# Designing an antibody Fv against a Thermus HTH HARE-type domain protein

The target is an HTH HARE-type domain-containing protein from Thermus.

Target sequence: MAFREWVVEILKEAGRPLHYREVGLKLKEKGHWREVQDPVKIARIRLSALARWHRSPVVALGKGVYALKEEADTSPAP

Starting Fv, numbered sequentially along each chain: VH: EVQLVQSGAEVKKPGSSVKVSCKASGGSISDYEVSWVRQAPGQGLEWMGAIFPFLNIINYAQKFQGRVTITADESTSTAYMELSSLRSEDTAVYYCARTGESPYALHYWGQGTLVTVSS VL: NFMLTQPHSVSESPGKTVTISCTRSSGSIGRNYVQWYQQRPGSAPTTVIYEYNKRPSGVPDRFSGSIDSSSNSASLTISGLKTEDEADYYCQSLDSSRKQSIFGGGTKLTVL

Modelled complex:
Amino acid sequence: MAFREWVVEILKEAGRPLHYREVGLKLKEKGHWREVQDPVKIARIRLSALARWHRSPVVALGKGVYALKEEADTSPAP
Amino acid sequence: EVQLVQSGAEVKKPGSSVKVSCKASGGSISDYEVSWVRQAPGQGLEWMGAIFPFLNIINYAQKFQGRVTITADESTSTAYMELSSLRSEDTAVYYCARTGESPYALHYWGQGTLVTVSS
Amino acid sequence: NFMLTQPHSVSESPGKTVTISCTRSSGSIGRNYVQWYQQRPGSAPTTVIYEYNKRPSGVPDRFSGSIDSSSNSASLTISGLKTEDEADYYCQSLDSSRKQSIFGGGTKLTVL
Repeated sequence: MAFREWVVEILKEAGRPLHYREVGLKLKEKGHWREVQDPVKIARIRLSALARWHRSPVVALGKGVYALKEEADTSPAP
Repeated sequence: EVQLVQSGAEVKKPGSSVKVSCKASGGSISDYEVSWVRQAPGQGLEWMGAIFPFLNIINYAQKFQGRVTITADESTSTAYMELSSLRSEDTAVYYCARTGESPYALHYWGQGTLVTVSS
Repeated sequence: NFMLTQPHSVSESPGKTVTISCTRSSGSIGRNYVQWYQQRPGSAPTTVIYEYNKRPSGVPDRFSGSIDSSSNSASLTISGLKTEDEADYYCQSLDSSRKQSIFGGGTKLTVL
């Protein structure tokens, strides 16, 4: 349901860019993807798509690595 | 075993619109990017845009911005591309293509839909 | 956006090796993965190389891909050339930062 929010949470907690493999495994560890059989595969696909969204909270750094956009993180909702 | 089956050929007049469908069987479109790529007679491949249905993320090539609309119906595993204000230059074969395990490669391709625009 | 430039045509004899180039106009070739598609006359394209140098299942190992940072290009190499390899070949990159997919102009391979 909240893939965008979960990714932001994971990247904030890590405090550094993460490879999609790391994001997928953390999503499974946190219980968000209990029913997902291949979290690394799905994370790769979804993160690539998310980074291409015009309002994306993340940026692709290349070679499967993703980071938070600083502008998106420094403008918290009221 | 994923197959993309597109709607049949169409003949259109200038100024009209066309909507091409692309139905996936043997697999889903929800967690995959579906691109639309056209090819004018004797010409190369030209990317028009793409949709990632699960996140409803849509991107259009600048050339087609304002004339193309790409949508998907996840319940029927069908993507659609509508091109408006047709011109004779829009005569082409229109392909849908879906990514596979790699999000960078268009692994599955539809058979193509010929759209002919003539007066 | 960057452009991808390919030679218009190449030809080579059966059993020989051919290399098709794909030169990127701006930014590094190493920044965005390159895919290669084969299109036989009257058919939809098929993927022969993805992510620079990977082959999908079913693609023979005589197809290979590489990049060269000094010429800022990717290459598709077909060894042991067969008449069935006669087709048009397209390179492609997905420019995630600009949300665009870029195709090269295509190369007609003739096997003589």

All structures and binding outcomes here are computed predictions of each variant's interface, not measurements.

## Round 1

What happens when heavy-chain I57->A and I58->T are made together in CDR-H2?

Prediction: The modelled interface improves, and this variant becomes the incumbent. A57 still rests against target W53, while T58 makes a backbone hydrogen bond to target H54, where I58 had no stable contact.

The pose also shifts. Heavy-chain F52 leaves target I45 and R46 for W53, heavy-chain F54 gains target F3 and A49, and heavy-chain L55 loses a backbone hydrogen bond to target R4. Smaller side chains may let the loop settle differently, but neither change can be credited alone.

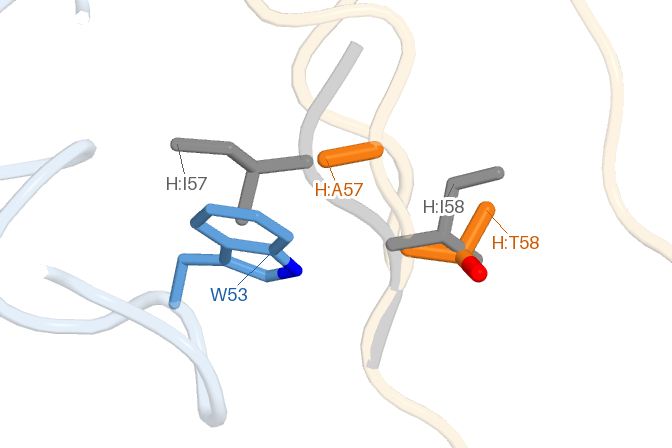
Heavy-chain I57->A and I58->T near target W53, with the old binder laid onto the new pose, old side chains in gray, new ones in orange and target residues in blue. Throughout, dashed lines are the polar contacts of just the one model drawn; the text counts only contacts that most of the models share.

## Round 2

How does the design respond to heavy-chain Y32->D in CDR-H1?

Prediction: Predicted affinity is much lower, so the incumbent stays. Y32 lies against I45 on a target helix, whereas the aspartate variant cannot be placed reliably. A short, charged side chain is probably a poor substitute for a ring beside this hydrophobic residue.

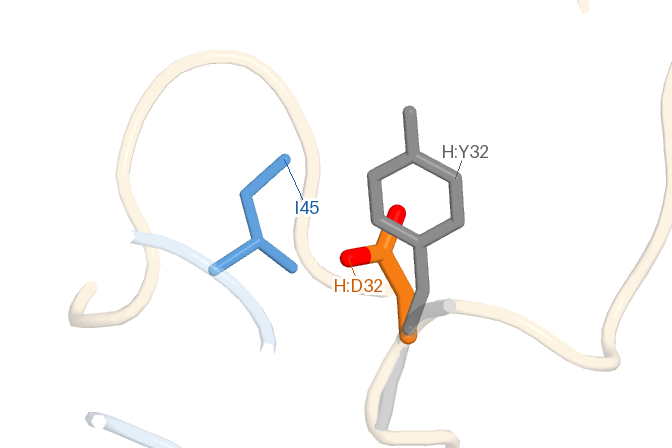
Heavy-chain Y32->D beside target I45.

## Round 3

Does it matter if leucine becomes its isomer, with heavy-chain L55->I in CDR-H2?

Prediction: The modelled interface deteriorates sharply, and L55 is kept. Leucine touches target L50, and isoleucine touches both L50 and W53, so the contacts do not explain the loss. Branching closer to the backbone may fit this loop less well.

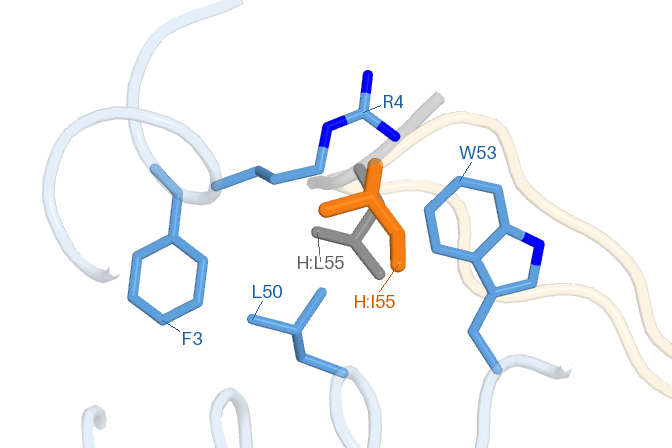
Heavy-chain L55->I among target F3, R4, L50 and W53.

## Round 4

What does heavy-chain F54->L do at the neighbouring CDR-H2 position?

Prediction: It gives far lower predicted affinity and is dropped. The phenylalanine ring sits against target F3, R46 and A49. Leucine only grazes target I45, R46 and A49, and the binder adopts a different pose. This suggests that the site needs the breadth of a ring as well as hydrophobicity.

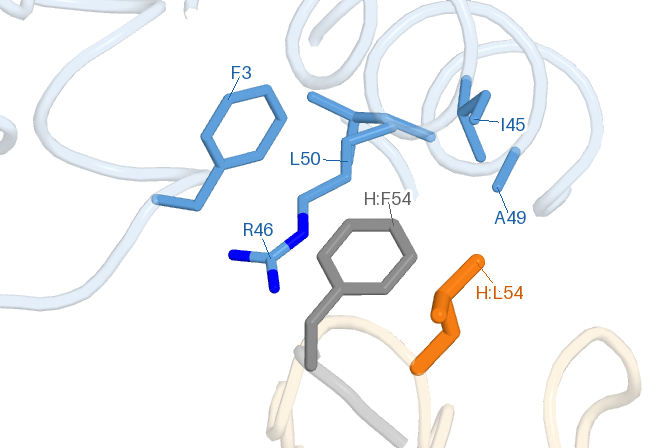
Heavy-chain F54->L with target F3, I45, R46, A49 and L50.

## Round 5

In CDR-H3, what follows from heavy-chain Y104->R?

Prediction: The modelled interface deteriorates greatly, leaving the incumbent in place. Y104 only brushes target S48 and R52, yet with arginine no dependable pose emerges. Since there is little contact to lose, the likelier cause is a new positive charge near target R52.

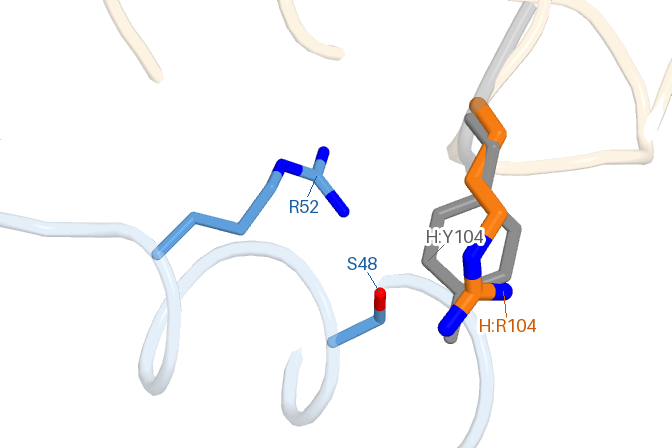
Heavy-chain Y104->R near target S48 and R52, with the variant laid onto the earlier design's pose.

## Round 6

What is the effect of adding a side chain to CDR-L1 through light-chain G30->L?

Prediction: Predicted affinity is essentially unchanged, and the incumbent keeps its glycine. Neither residue makes a lasting contact with the target, so the added hydrophobic group presumably has nothing to bury itself against.

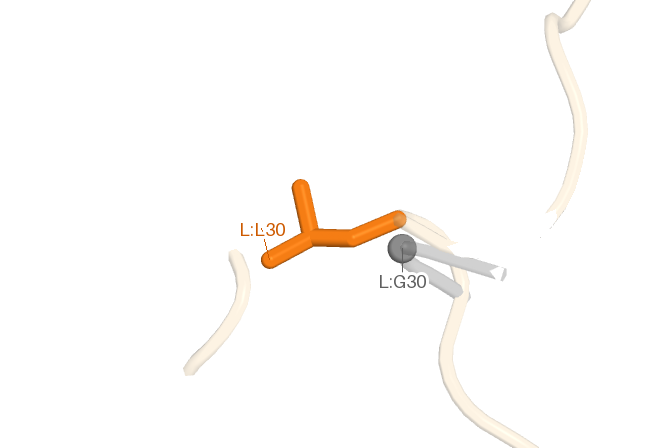
Light-chain G30->L, with no target residue close enough to be drawn.

## Round 7

How does a larger ring fare in CDR-H1, with heavy-chain Y32->W?

Prediction: Predicted affinity is far lower, and Y32 stays. Tryptophan still meets target I45, but elsewhere heavy-chain F52 loses its contact with target W53. The extra bulk may disturb how the neighbouring loops sit. Together with round 2, this points to a need for a ring of about tyrosine's size.

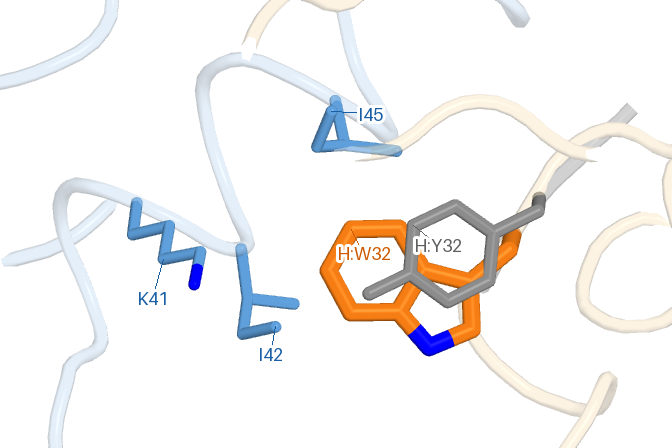
Heavy-chain Y32->W beside target K41, I42 and I45.

## Round 8

What comes of light-chain K99->M in CDR-L3?

Prediction: Predicted affinity is higher, and M99 enters the incumbent. Lysine lies along target R52 and H54 and donates a hydrogen bond to the backbone of target A51. Methionine keeps the packing without that bond, and the salt bridge from light-chain E51 to target R44 also disappears.

A gain despite these losses suggests that lysine's positive charge is costly beside target R52. Methionine offers a similarly long, flexible side chain without the repulsion.

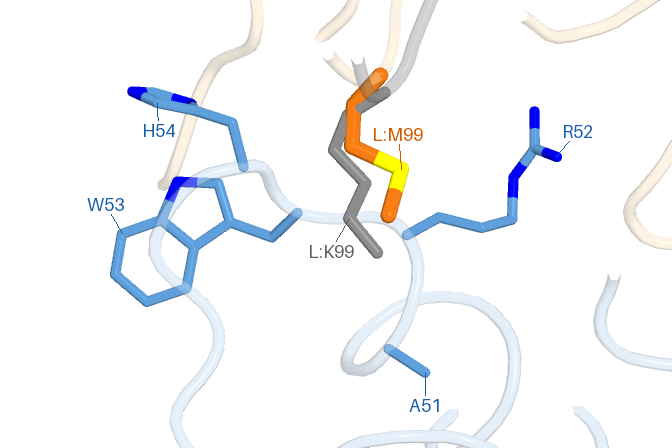
Light-chain K99->M with target A51, R52, W53 and H54.

## Round 9

What if an amide in CDR-H2 becomes a hydrocarbon of similar shape, through heavy-chain N59->L?

Prediction: The modelled interface deteriorates severely, and the change is set aside. N59 hydrogen-bonds to the backbone of target R52 and H54, bonds to H54 itself, and leans on target W53. The leucine variant has no well-defined pose. Leucine's side chain can neither donate nor accept hydrogen bonds, which likely leaves those polar target groups without a partner.

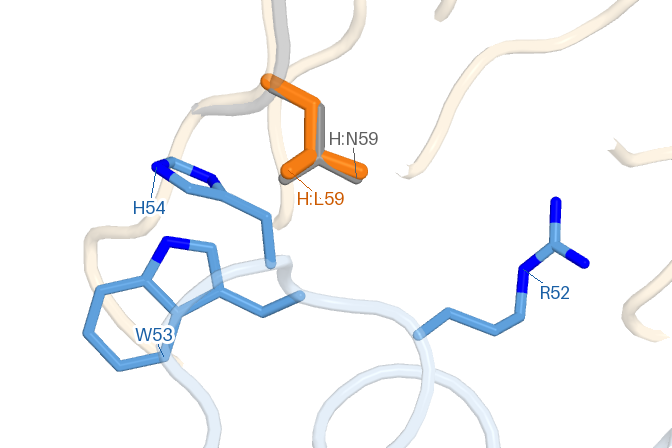
Heavy-chain N59->L near target R52, W53 and H54, with the variant superimposed on the earlier design's pose.

## Round 10

Back in CDR-H3, how does heavy-chain Y104->T compare with the incumbent?

Prediction: The modelled interface improves, and T104 is carried forward. In the design entering this round, Y104 touches target P78 at the end of the chain and hydrogen-bonds to its backbone. Threonine makes no consistent target contact, so the contacts do not account for the gain. Given the arginine result in round 5, a small, neutral residue may simply be easier to accommodate here.

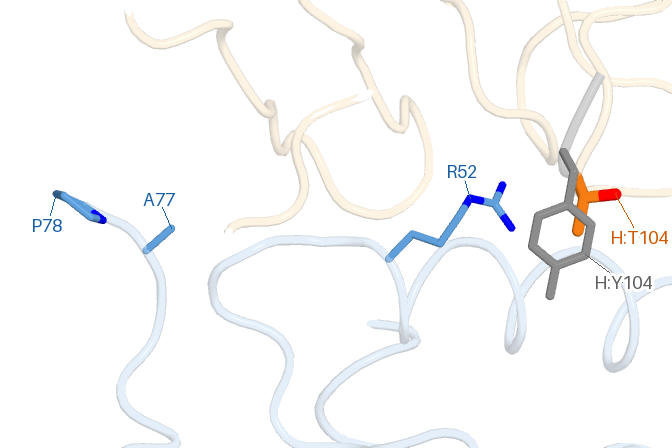
Heavy-chain Y104->T with target R52, A77 and P78.

## Round 11

How does CDR-H2 respond to heavy-chain F52->K?

Prediction: Expected affinity is much lower, so F52 remains. Its ring nestles against target A49, R52 and W53, while the lysine variant finds no convincing placement. Lysine probably costs twice, by removing a flat hydrophobic surface and by bringing positive charge close to target R52.

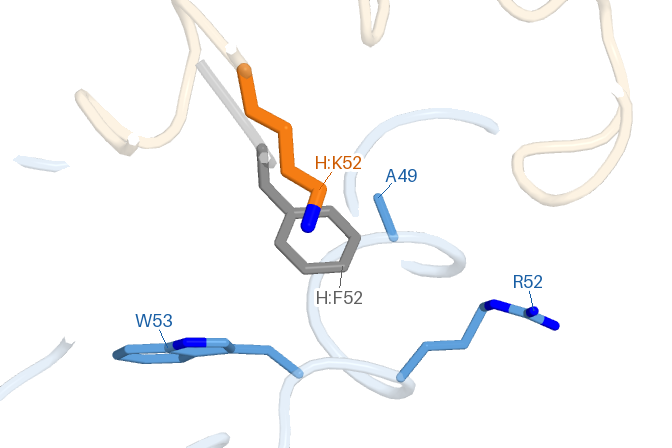
Heavy-chain F52->K beside target A49, R52 and W53.

## Round 12

What results from enlarging two CDR-H2 residues at once, with heavy-chain F52->W and A57->V?

Prediction: The modelled interface deteriorates steeply, and neither change is kept. F52 and A57 both touch target W53, with F52 also reaching target A49 and R52. The variant's pose is too uncertain to assign contacts. Crowding around W53 is plausible, though either change or both could be responsible.

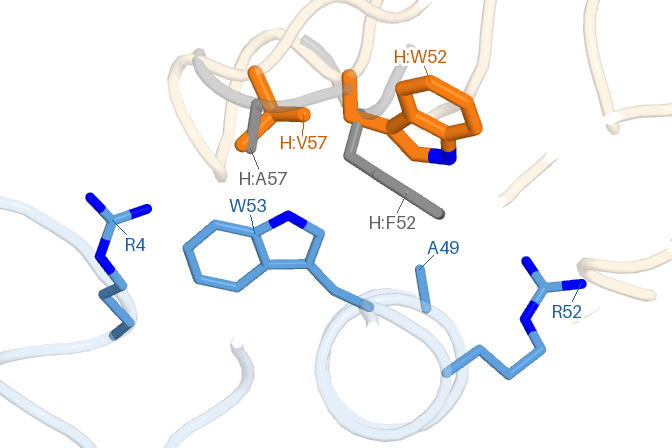
Heavy-chain F52->W and A57->V with target R4, A49, R52 and W53.

## Round 13

What about pairing heavy-chain F52->M with light-chain N32->Y in CDR-L1?

Prediction: The pair has far lower predicted affinity, and the incumbent stands. M52 holds on to target A49 and W53 but not R52, and light-chain position 32 has no regular target contact before or after.

Other heavy-chain contacts go too: D31 stops packing against target R46, T58 loses its backbone bond to target H54, and N59 comes off target W53. A rigid ring at position 52 may help align this whole surface, but the light-chain change cannot be ruled out as a cause.

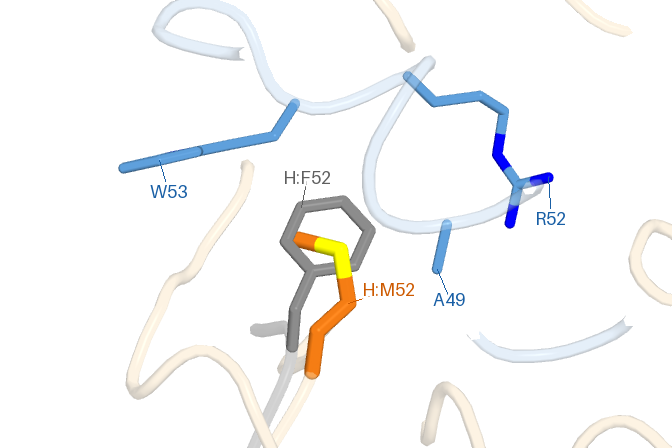
Heavy-chain F52->M near target A49, R52 and W53.

## Round 14

How does a short polar residue do in CDR-L3, with light-chain M99->S?

Prediction: The modelled interface holds about level, and M99 is retained. Methionine rests on target R52 and H54. Serine keeps the H54 contact and trades packing against R52 for a hydrogen bond to its backbone. That such different neutral residues do similarly supports the idea that the gain in round 8 comes from removing a charge.

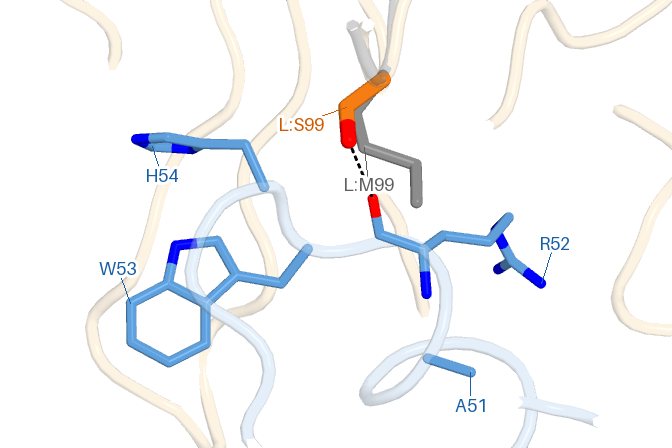
Light-chain M99->S with target A51, R52, W53 and H54.

## Round 15

What do adjacent tryptophans do in CDR-H1, through heavy-chain D31->W and Y32->W?

Prediction: Computed affinity is much lower, and both changes are discarded. D31 forms a salt bridge with target R46 and sits against I42 and R46, while Y32 covers target I45. The variant yields no trustworthy pose. Losing the charge pair may hurt, but Y32->W alone is very damaging in round 7, so the share due to D31->W is unknown.

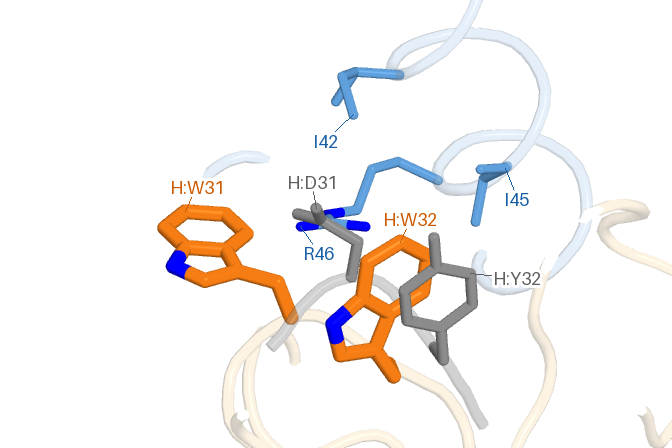
Heavy-chain D31->W and Y32->W beside target I42, I45 and R46.

## Round 16

Where does heavy-chain L55->N in CDR-H2 leave the design?

Prediction: The modelled interface deteriorates greatly, and leucine stays. L55 makes a hydrophobic contact with target L50, and with asparagine the binder's position becomes uncertain. A polar amide is presumably a poor partner for that surface. Since isoleucine also fares badly, both shape and hydrophobicity seem to count.

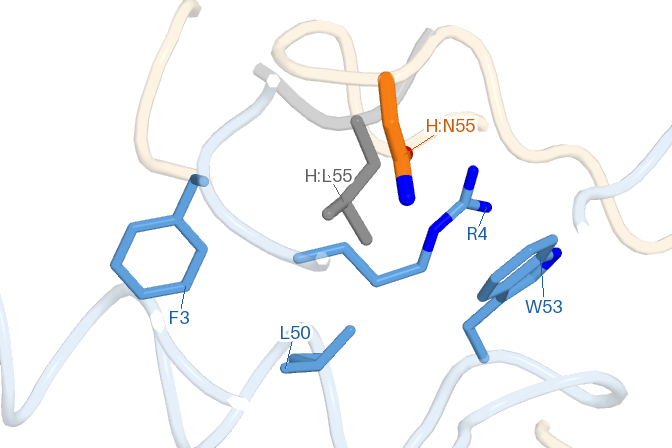
Heavy-chain L55->N among target F3, R4, L50 and W53, with the variant laid onto the earlier design's pose.

## Round 17

What happens when CDR-H1 takes heavy-chain E33->N?

Prediction: Predicted affinity is far lower, and the incumbent is unchanged. E33 forms a salt bridge with target R52, whereas the asparagine variant settles into no reliable arrangement. Being shorter and neutral, asparagine cannot supply that charge pairing, which likely helps anchor the binder.

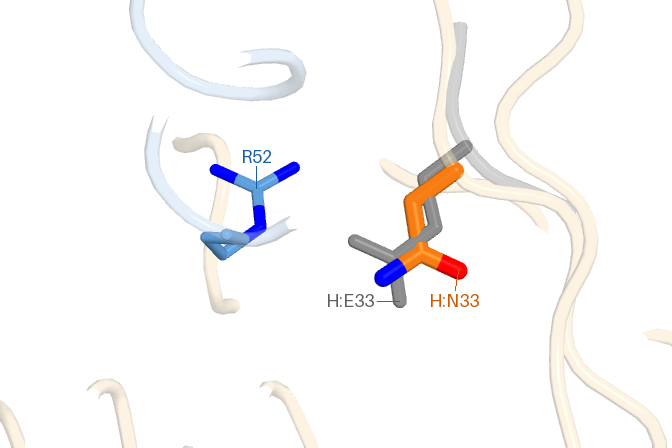
Heavy-chain E33->N near target R52, with the variant superimposed on the earlier design's pose.

## Round 18

How do heavy-chain S30->E in CDR-H1 and N59->Y in CDR-H2 perform together?

Prediction: The modelled interface deteriorates sharply, so neither is adopted. S30 has no persistent target contact, while N59 hydrogen-bonds with target R52 and H54 and touches W53. The variant cannot be positioned with confidence. Round 9 makes the loss of the compact amide the likelier cause, although S30->E is not tested alone.

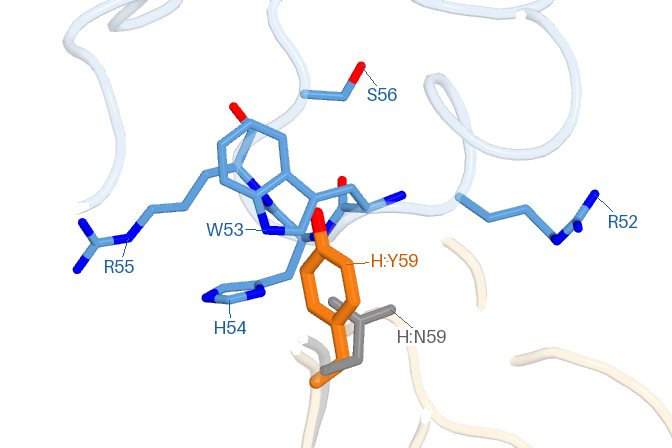
Heavy-chain N59->Y near target R52, W53, H54, R55 and S56, with the variant laid onto the earlier design's pose.

## The resulting design

The best design in the series is the incumbent from round 10. It carries heavy-chain I57->A, I58->T and Y104->T with light-chain K99->M, and its predicted affinity is far higher than that of the starting Fv. Its interface is modelled with confidence.

Final sequence: VH: EVQLVQSGAEVKKPGSSVKVSCKASGGSISDYEVSWVRQAPGQGLEWMGAIFPFLNATNYAQKFQGRVTITADESTSTAYMELSSLRSEDTAVYYCARTGESPTALHYWGQGTLVTVSS VL: NFMLTQPHSVSESPGKTVTISCTRSSGSIGRNYVQWYQQRPGSAPTTVIYEYNKRPSGVPDRFSGSIDSSSNSASLTISGLKTEDEADYYCQSLDSSRMQSIFGGGTKLTVL

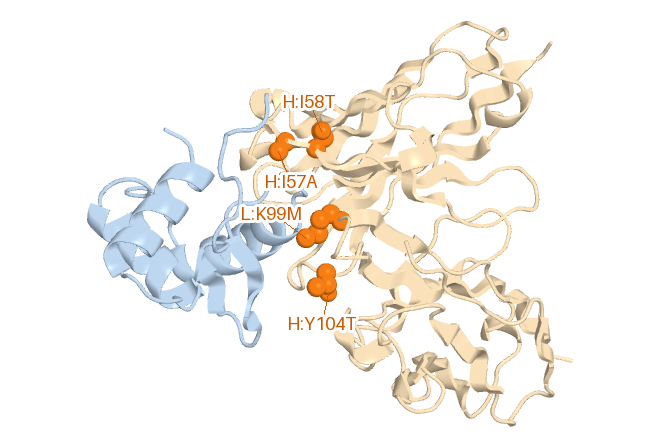
The whole final complex, with the target in pale blue, the binder in pale orange and the side chains that differ from the start as orange spheres.

## What this target wants from a binder

The predictions favor a binder that covers the target's helical stretch from K41 to R52, the loop residues W53 and H54, and nearby F3. This surface is rich in positive charge, and acidic heavy-chain residues match it: D31 pairs with target R46, E33 with target R52, and E101 with target K41 and R44. Of these, only E33 is tested alone.

For packing, the predictions favor heavy-chain tyrosine at 32 against target I45, phenylalanines at 52 and 54 around target A49, and leucine at 55 against target L50. At the target's loop, they favor the small heavy-chain pair A57 and T58, followed by the hydrogen-bonding amide of N59. Heavy-chain P103 and light-chain L94 also contact target R52 but are never varied. Light-chain position 99 does best with a neutral residue, methionine or serine, and heavy-chain position 104 with the small, neutral threonine.

The predictions argue against placing positive charge near target R52, removing the polar groups of heavy-chain E33 or N59, and altering the size or shape of the central hydrophobic residues. At those packing positions, even a conservative change brings a large loss in predicted affinity.